Fitting an antibody to the loops of a ferredoxin

How does an antibody grip a patch of loops where charged, polar and greasy side chains sit close together? Covering hydrophobic surface can pay, but burying a polar group without a partner has a cost. The target here, the ferredoxin subunit of a non-heme iron oxygenase from Actinomycetota, poses that problem. All structures and outcomes below are model predictions, with no experimental check.

The target sequence: MTELTRLCALDDIDPEAGLRVDVGELRIALVRIDDDVYAIGDRCSHADVSLADGEVDVDDCAIECPKHGSLFSLTTGEPLSMPAVRPVPVYSIEVVGPDVMLRPAAADQAPDVPAQESS

The starting antibody Fv: VH: QVQLQQSGPGLVKPSQTLSLTCGISGDSITGSGQIWNWLRQSPSRGLEWLGRTHVYPRGLNDYAVSMKSRITINPDTSRNQFSLQLNSVTPEDTAVYYCARETPSSDEDYDFYFDVWGRGTLVTVSS VL: QSVLTQPPSASGTPGQRVTISCSGSSSNIGDDYVNWYQQVPGKPPKLLIYYDDERASGVSDRFSGSKSGTSASLAISGLQSEDEADYYCEALDGGGSELVFGGGTKLTVL

Modelled complex:
Amino acid sequence: MTELTRLCALDDIDPEAGLRVDVGELRIALVRIDDDVYAIGDRCSHADVSLADGEVDVDDCAIECPKHGSLFSLTTGEPLSMPAVRPVPVYSIEVVGPDVMLRPAAADQAPDVPAQESS
Amino acid sequence: QVQLQQSGPGLVKPSQTLSLTCGISGDSITGSGQIWNWLRQSPSRGLEWLGRTHVYPRGLNDYAVSMKSRITINPDTSRNQFSLQLNSVTPEDTAVYYCARETPSSDEDYDFYFDVWGRGTLVTVSS
Amino acid sequence: QSVLTQPPSASGTPGQRVTISCSGSSSNIGDDYVNWYQQVPGKPPKLLIYYDDERASGVSDRFSGSKSGTSASLAISGLQSEDEADYYCEALDGGGSELVFGGGTKLTVL
Repeated sequence: MTELTRLCALDDIDPEAGLRVDVGELRIALVRIDDDVYAIGDRCSHADVSLADGEVDVDDCAIECPKHGSLFSLTTGEPLSMPAVRPVPVYSIEVVGPDVMLRPAAADQAPDVPAQESS
Repeated sequence: QVQLQQSGPGLVKPSQTLSLTCGISGDSITGSGQIWNWLRQSPSRGLEWLGRTHVYPRGLNDYAVSMKSRITINPDTSRNQFSLQLNSVTPEDTAVYYCARETPSSDEDYDFYFDVWGRGTLVTVSS
Repeated sequence: QSVLTQPPSASGTPGQRVTISCSGSSSNIGDDYVNWYQQVPGKPPKLLIYYDDERASGVSDRFSGSKSGTSASLAISGLQSEDEADYYCEALDGGGSELVFGGGTKLTVL
């Protein structure tokens, strides 16, 4: 299955802010910077809170956990500051017209496997 | 069985640098979710957290605000150890210094605690 | 001056129940988990309680932890002479920027 799954409208995500969406078992934080959207796991790796509620750091392309202030990279999912030390997942998405779409995880059947992102 | 073995001088003169080393056996300093700490204890100040380091995959350090200007913690992965350097010491830095491992009870747990401690090293700062 | 406040001492007789308090604020105990450590003289601290009320492996069920609001409590029932030690509470503070300990409570078994 290579079909995209619709998560939300782009306009549902406030500028420089996050939005939590749940798709099946996935809990995703969508974060908007200008017209770019990033998708990471919404559950902070150090505290059971929503990263989507955190403050966006545009300069570092990161979001700050609202409980303990750990920054997470929106491109790699890695914490950039303690107390968090464990990464969160990164999801592949694309904006198609007005909609934010989730790309399926197709590890063995993708024609081009994206290179691992680092910031 | 994880053990922490501390070494370093027990007497340091004022204005000099306090240097201690903590060797790790039975575990790797690069272990996932493991955080390596320095603390100290004195009768007047009790237990104080000084700072910590996490090595892999991204090196992260965190220091107590009161210590930031004077402290450095350096991991040495080739020797499986980590060090404490505290600059410009005064007699108020006299304490028993501990290294400790900080860990959650499982990979899904959110509470971290100090589960393994070194024996402690008394460092006296005196002229 | 500790961020977390404990009584400097406590005492009890063998077989009795003793409670040690730990007072904090919304920036630490009210917002984060409390851990408790026992320290026998001449040794490093040893974990007793984590997650406010969970006993560490090998810790007797005579030890229990609890939390209400910004205060935590360690209870020791069936007091024994080997319980004579210093006891410390610990929590994250300042939104996670600091790890703080209570001032410690010296428990004497009479």

Numbering runs sequentially along each chain. Antibody residues are marked heavy or light, and unmarked residues belong to the target.

At the start, the first two heavy loops cover L80, M82 and V85, with heavy R58 pairing with E78. The third heavy loop lies along R43 to D48 and reaches R86, while the light chain meets K67 and H68. Each round alters the running best and is compared with it.

What happens with heavy R58L+F112L? Predicted binding is much weaker. Heavy R58 had a salt bridge to E78 and rested on L80, while heavy F112 lay against H46. Leucine supplies neither charge nor ring, and the model can no longer place the antibody reliably. Either loss could be responsible.

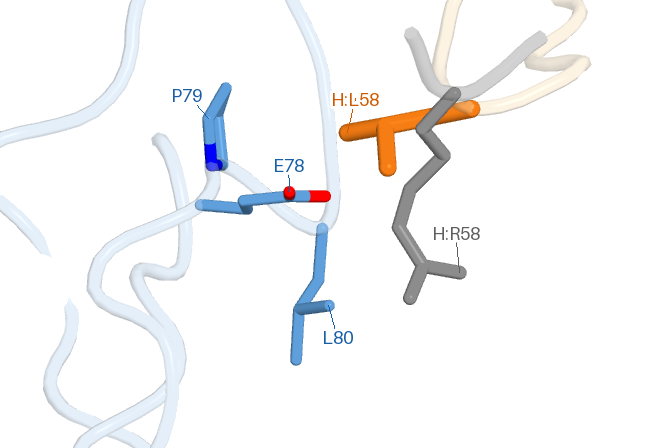
Heavy R58L beside target E78, P79 and L80, with the old side chain gray, the new one orange and target residues blue. Only one of the repeated predictions is pictured each time, with dashes for its possible hydrogen bonds; a bond that most other predictions lack is treated as absent in the text.

How does heavy H54V with light S97N fare? The modelled interface improves, and this becomes the running best. Heavy V54 keeps the histidine's contact with V85, a natural hydrophobic match. Light S97 had no stable partner, but the asparagine hydrogen bonds to the H68 backbone and touches P83. Heavy P57 also gains P87, and light L92 gains P83. The new bond is a plausible cause, though the two changes are not separated.

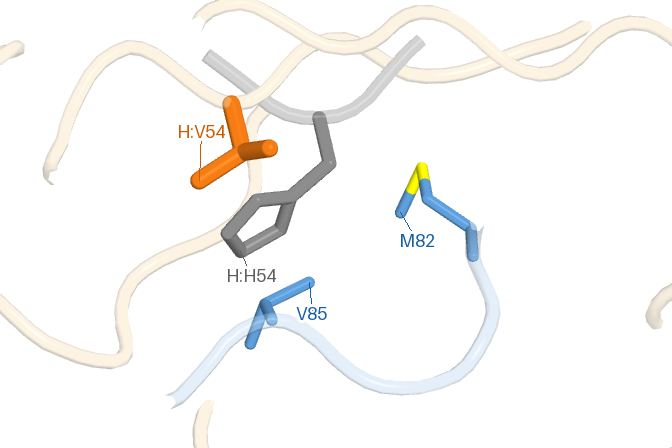
Heavy H54V near target M82 and V85.

What about light D32E+L92M? The calculation favors the pair, and both are kept. The longer acid preserves the hydrogen bond to H68. Methionine retains the leucine's contacts with H68 and P83 and extends to H46, although heavy I35 loses M82. A flexible, unbranched chain may fit more easily among these rings.

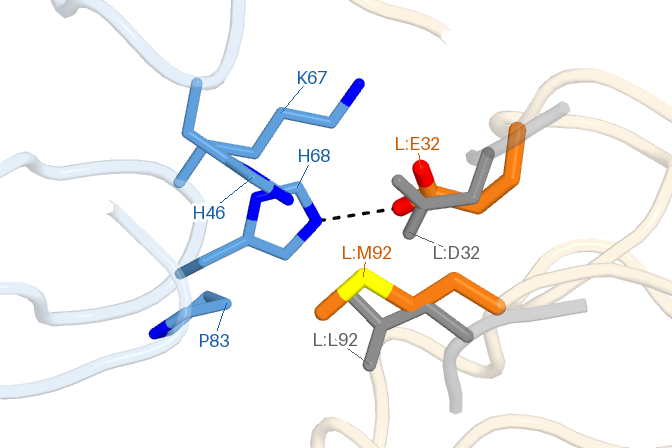
Light L92M and D32E with target H46, K67, H68 and P83.

Where does heavy V54A+L60I with light N97K lead? To a design far less likely to bind, by the model. Heavy A54 only grazes M82 and V85, heavy I60 gives up L80, and light K97 loses both the H68 backbone bond and P83. Heavy R58 also parts from E78. A new salt bridge from heavy D107 to R86 does not appear to compensate.

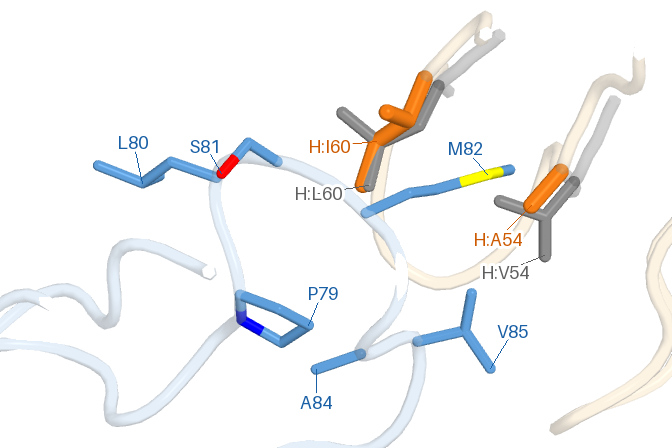
Heavy L60I and V54A by the target stretch from P79 to V85.

And heavy V54A+D107Y with light E98D? Predicted binding is stronger, and all three enter the running best. Heavy Y107 keeps the backbone hydrogen bond to R86 and adds side-chain contact, as suits an aromatic ring beside arginine. Heavy A54 holds V85 this time, suggesting that it was not by itself the previous round's problem. Light D98, like the glutamate, has no lasting target contact. The tyrosine is the likeliest contributor, but it is not tested alone.

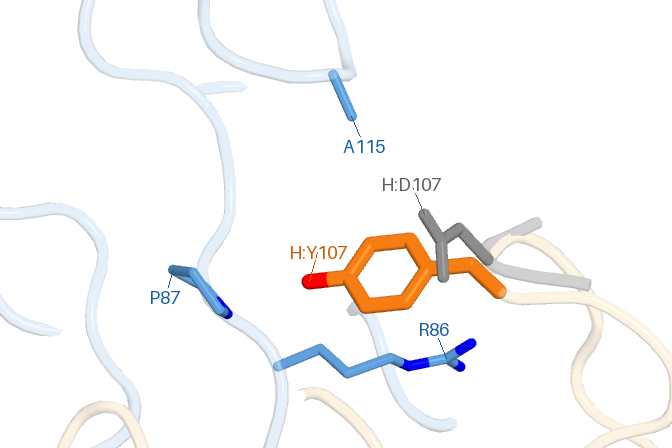
Heavy D107Y with target R86, P87 and A115.

What comes of heavy G33D with light M92L+N97S? The modelled interface deteriorates sharply. Heavy D33 makes a salt bridge to R86, which glycine only brushed. But light L92 lets go of H46 and P83, and light S97 loses H68. The heavy R58 salt bridge and the hydrogen bond from heavy Y110 to the C44 backbone go too. The shorter light side chains may cost more than the new charge pair earns.

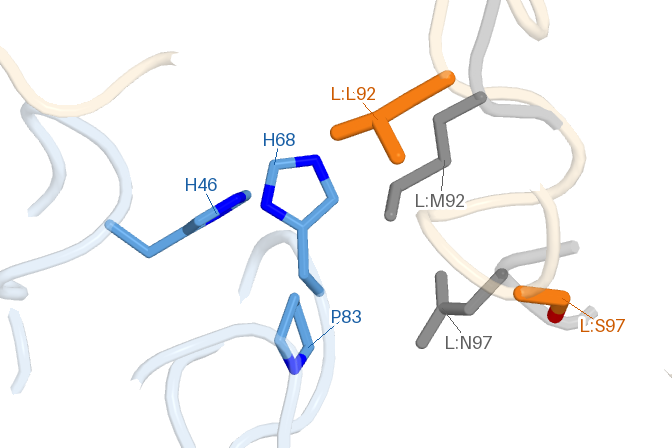
Light M92L and N97S near target H46, H68 and P83.

How does the model take heavy I35L+T53F with light G94T? The combination is predicted to be harmful. Heavy position 35 still meets V85, heavy position 53 still just skims M82, and light T94 gains only a faint touch on H68. These contacts do not explain the decline.

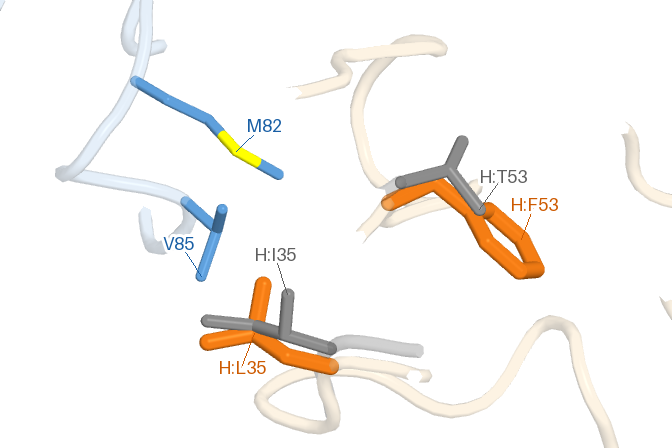
Heavy I35L and T53F near target M82 and V85.

What does light D31W+N97Q do? It is strongly disfavored by the calculation. Tryptophan keeps the backbone hydrogen bond to K67 and leans on that lysine, but forfeits the salt bridge. Glutamine offers the same amide as asparagine, one carbon farther out, yet loses H68. That bond seems to depend on reach as well as chemistry.

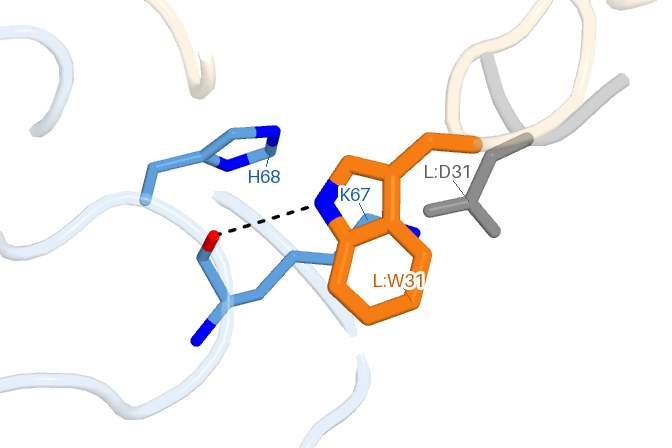
Light D31W beside target K67 and H68.

What follows from heavy P104E+Y110S? Predicted binding is weaker. Heavy E104 turns a marginal contact with R86 into a salt bridge, while heavy D109 and F112 lose their hold on that arginine. Heavy Y110 had spanned S45 to D48 and bonded to the C44 backbone. Serine bonds to the S45 backbone and touches H46, but is probably too small to replace the ring.

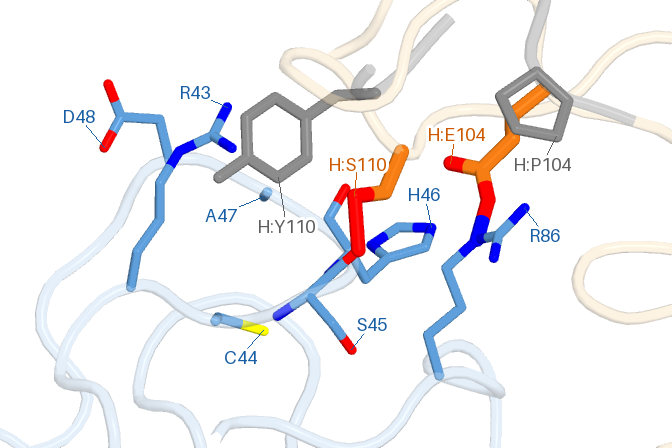
Heavy Y110S and P104E with target R43 to D48 and R86.

How about heavy Y107T with light E32N+M92L? This design is much less likely to bind, by the model. Heavy T107 keeps its backbone bond to R86, and light N32 its bond to H68, but both lose the close packing that went with them. Light L92 again gives up H46 and P83, and light D31 loses its salt bridge to K67. Keeping those hydrogen bonds appears insufficient when the surrounding contact shrinks.

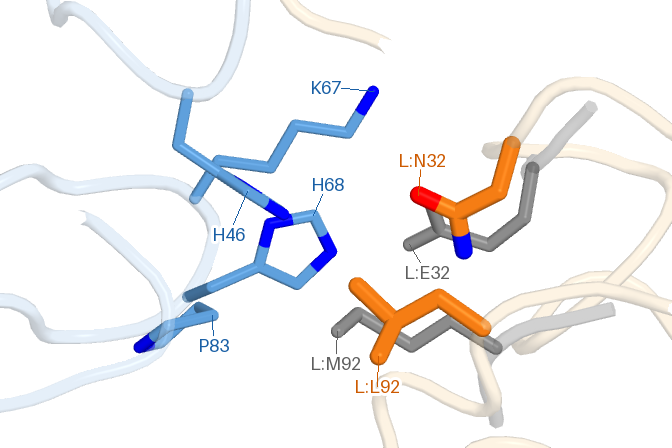
Light M92L and E32N with target H46, K67, H68 and P83.

What is the effect of heavy Y56R+F112L with light E32G? It is predicted to be very harmful, and the model finds no dependable placement. Heavy Y56 was only at the fringe of V85, but heavy F112 rested on H46 and R86, and light E32 bonded to H68. Both designs containing heavy F112L fail to settle, which casts suspicion on losing that ring without isolating it.

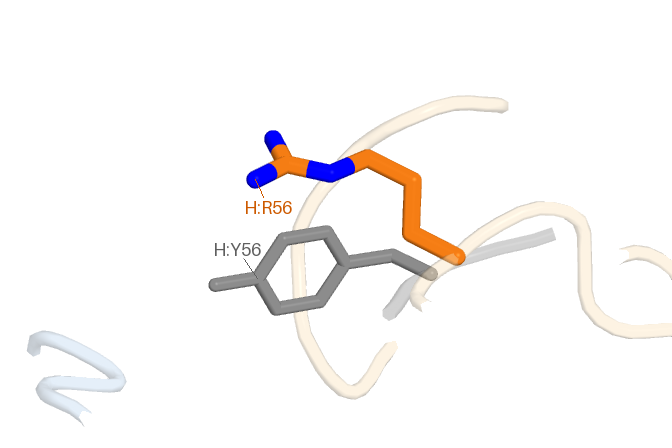
Heavy Y56R, with no target residue close enough to be drawn.

What if the changes are light D31N+E32N? The calculation disfavors them. The amides keep the hydrogen bonds to K67 and H68, but the K67 salt bridge and the snug fit against H68 disappear. Heavy Y110 also loses C44, and heavy F112 loses R86. Acids seem to suit this lysine and histidine better.

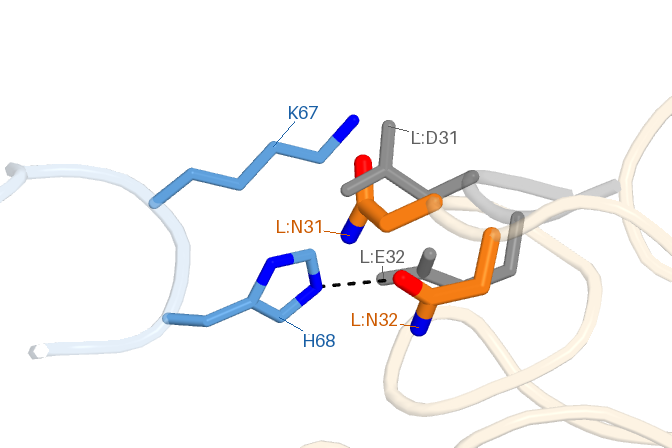
Light E32N and D31N beside target K67 and H68.

How does heavy T53L+Y110K turn out? The modelled interface deteriorates badly. Heavy position 53 remains at the edge of M82. Heavy K110 gives up the tyrosine's broad coverage and C44 bond for a glancing touch on H46. The antibody shifts, and heavy D109 and F112 release R86. A thin, charged chain is apparently a poor substitute for a flat ring here.

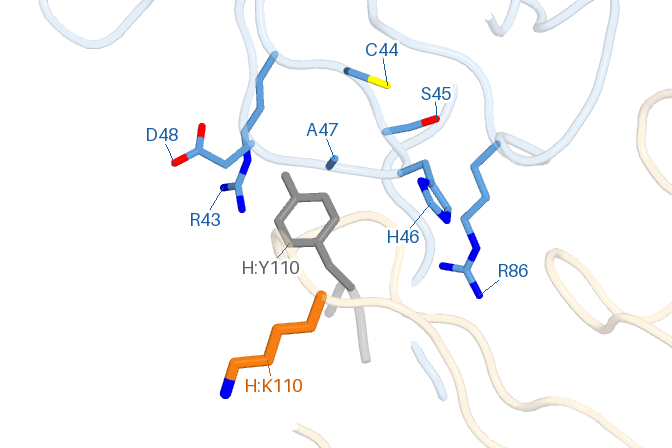
Heavy Y110K with target R43 to D48 and R86.

What results from heavy I35Y+L60T+Y110F? Predicted binding weakens. Heavy Y35 adds M82 and P83 to its V85 contact and bonds to the P83 backbone. Heavy F110 still covers S45 to D48 and reaches R43, but without a hydroxyl it lacks the C44 bond. Heavy T60 retains only M82, dropping L80 and S81. The antibody also shifts, separating heavy R52 from M82 and heavy R58 from E78, so blame is hard to assign.

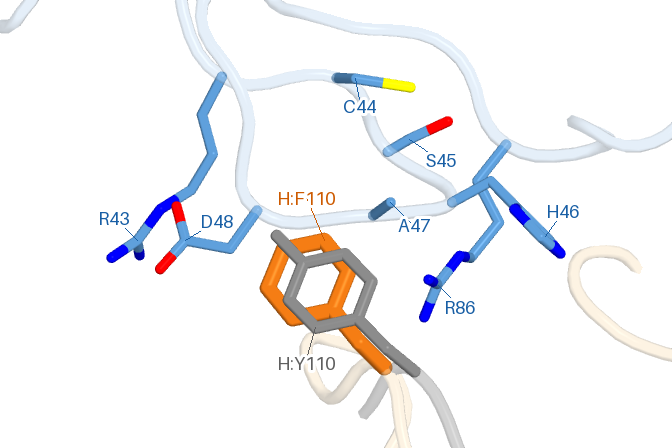
Heavy Y110F with target R43 to D48 and R86.

And heavy G33S+L60V with light N97H? The calculation strongly disfavors the set. Heavy S33 settles against R86, but the shorter heavy V60 loses L80 and S81. Light H97 only brushes H68 and P83, without the backbone bond, and heavy Y110 loses C44. As in earlier rounds, replacing heavy L60 or light N97 accompanies a poorer prediction.

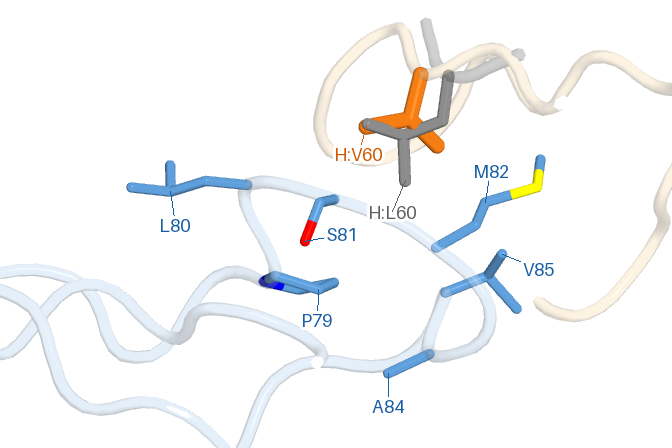
Heavy L60V by the target stretch from P79 to V85.

The best design overall is the one from round five, carrying heavy H54A+D107Y and light D32E+L92M+S97N+E98D. It is far more likely to bind than the start, by the model, though confidence in its interface is only moderate.

Its sequence: VH: QVQLQQSGPGLVKPSQTLSLTCGISGDSITGSGQIWNWLRQSPSRGLEWLGRTAVYPRGLNDYAVSMKSRITINPDTSRNQFSLQLNSVTPEDTAVYYCARETPSSYEDYDFYFDVWGRGTLVTVSS VL: QSVLTQPPSASGTPGQRVTISCSGSSSNIGDEYVNWYQQVPGKPPKLLIYYDDERASGVSDRFSGSKSGTSASLAISGLQSEDEADYYCEAMDGGGNDLVFGGGTKLTVL

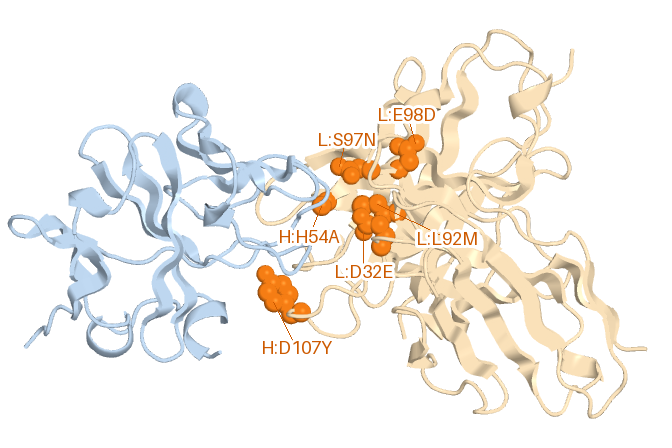
The final complex, with the target pale blue, the binder pale orange and side chains that differ from the start as orange spheres.

So what does this target want? Since changes always came in groups, the evidence for any one position is indirect. The predictions favor aromatic side chains in the third heavy loop: heavy Y110 across S45 to D48 with a bond to the C44 backbone, heavy F112 against H46 and R86, and heavy Y107 against R86. They favor heavy L60 over L80 to M82, heavy I35 and a small hydrophobic residue at heavy position 54 on V85, and heavy R58 opposite E78. On the light chain, they favor acids at positions 31 and 32 facing K67 and H68, methionine at 92 among H46, H68 and P83, and asparagine at 97 for the H68 backbone.

The predictions argue against removing those rings, neutralizing the two light acids, putting a beta-branched residue at heavy position 60, or replacing light M92 or N97, even with close relatives. New salt bridges to R86 never make up for modelled contacts lost elsewhere.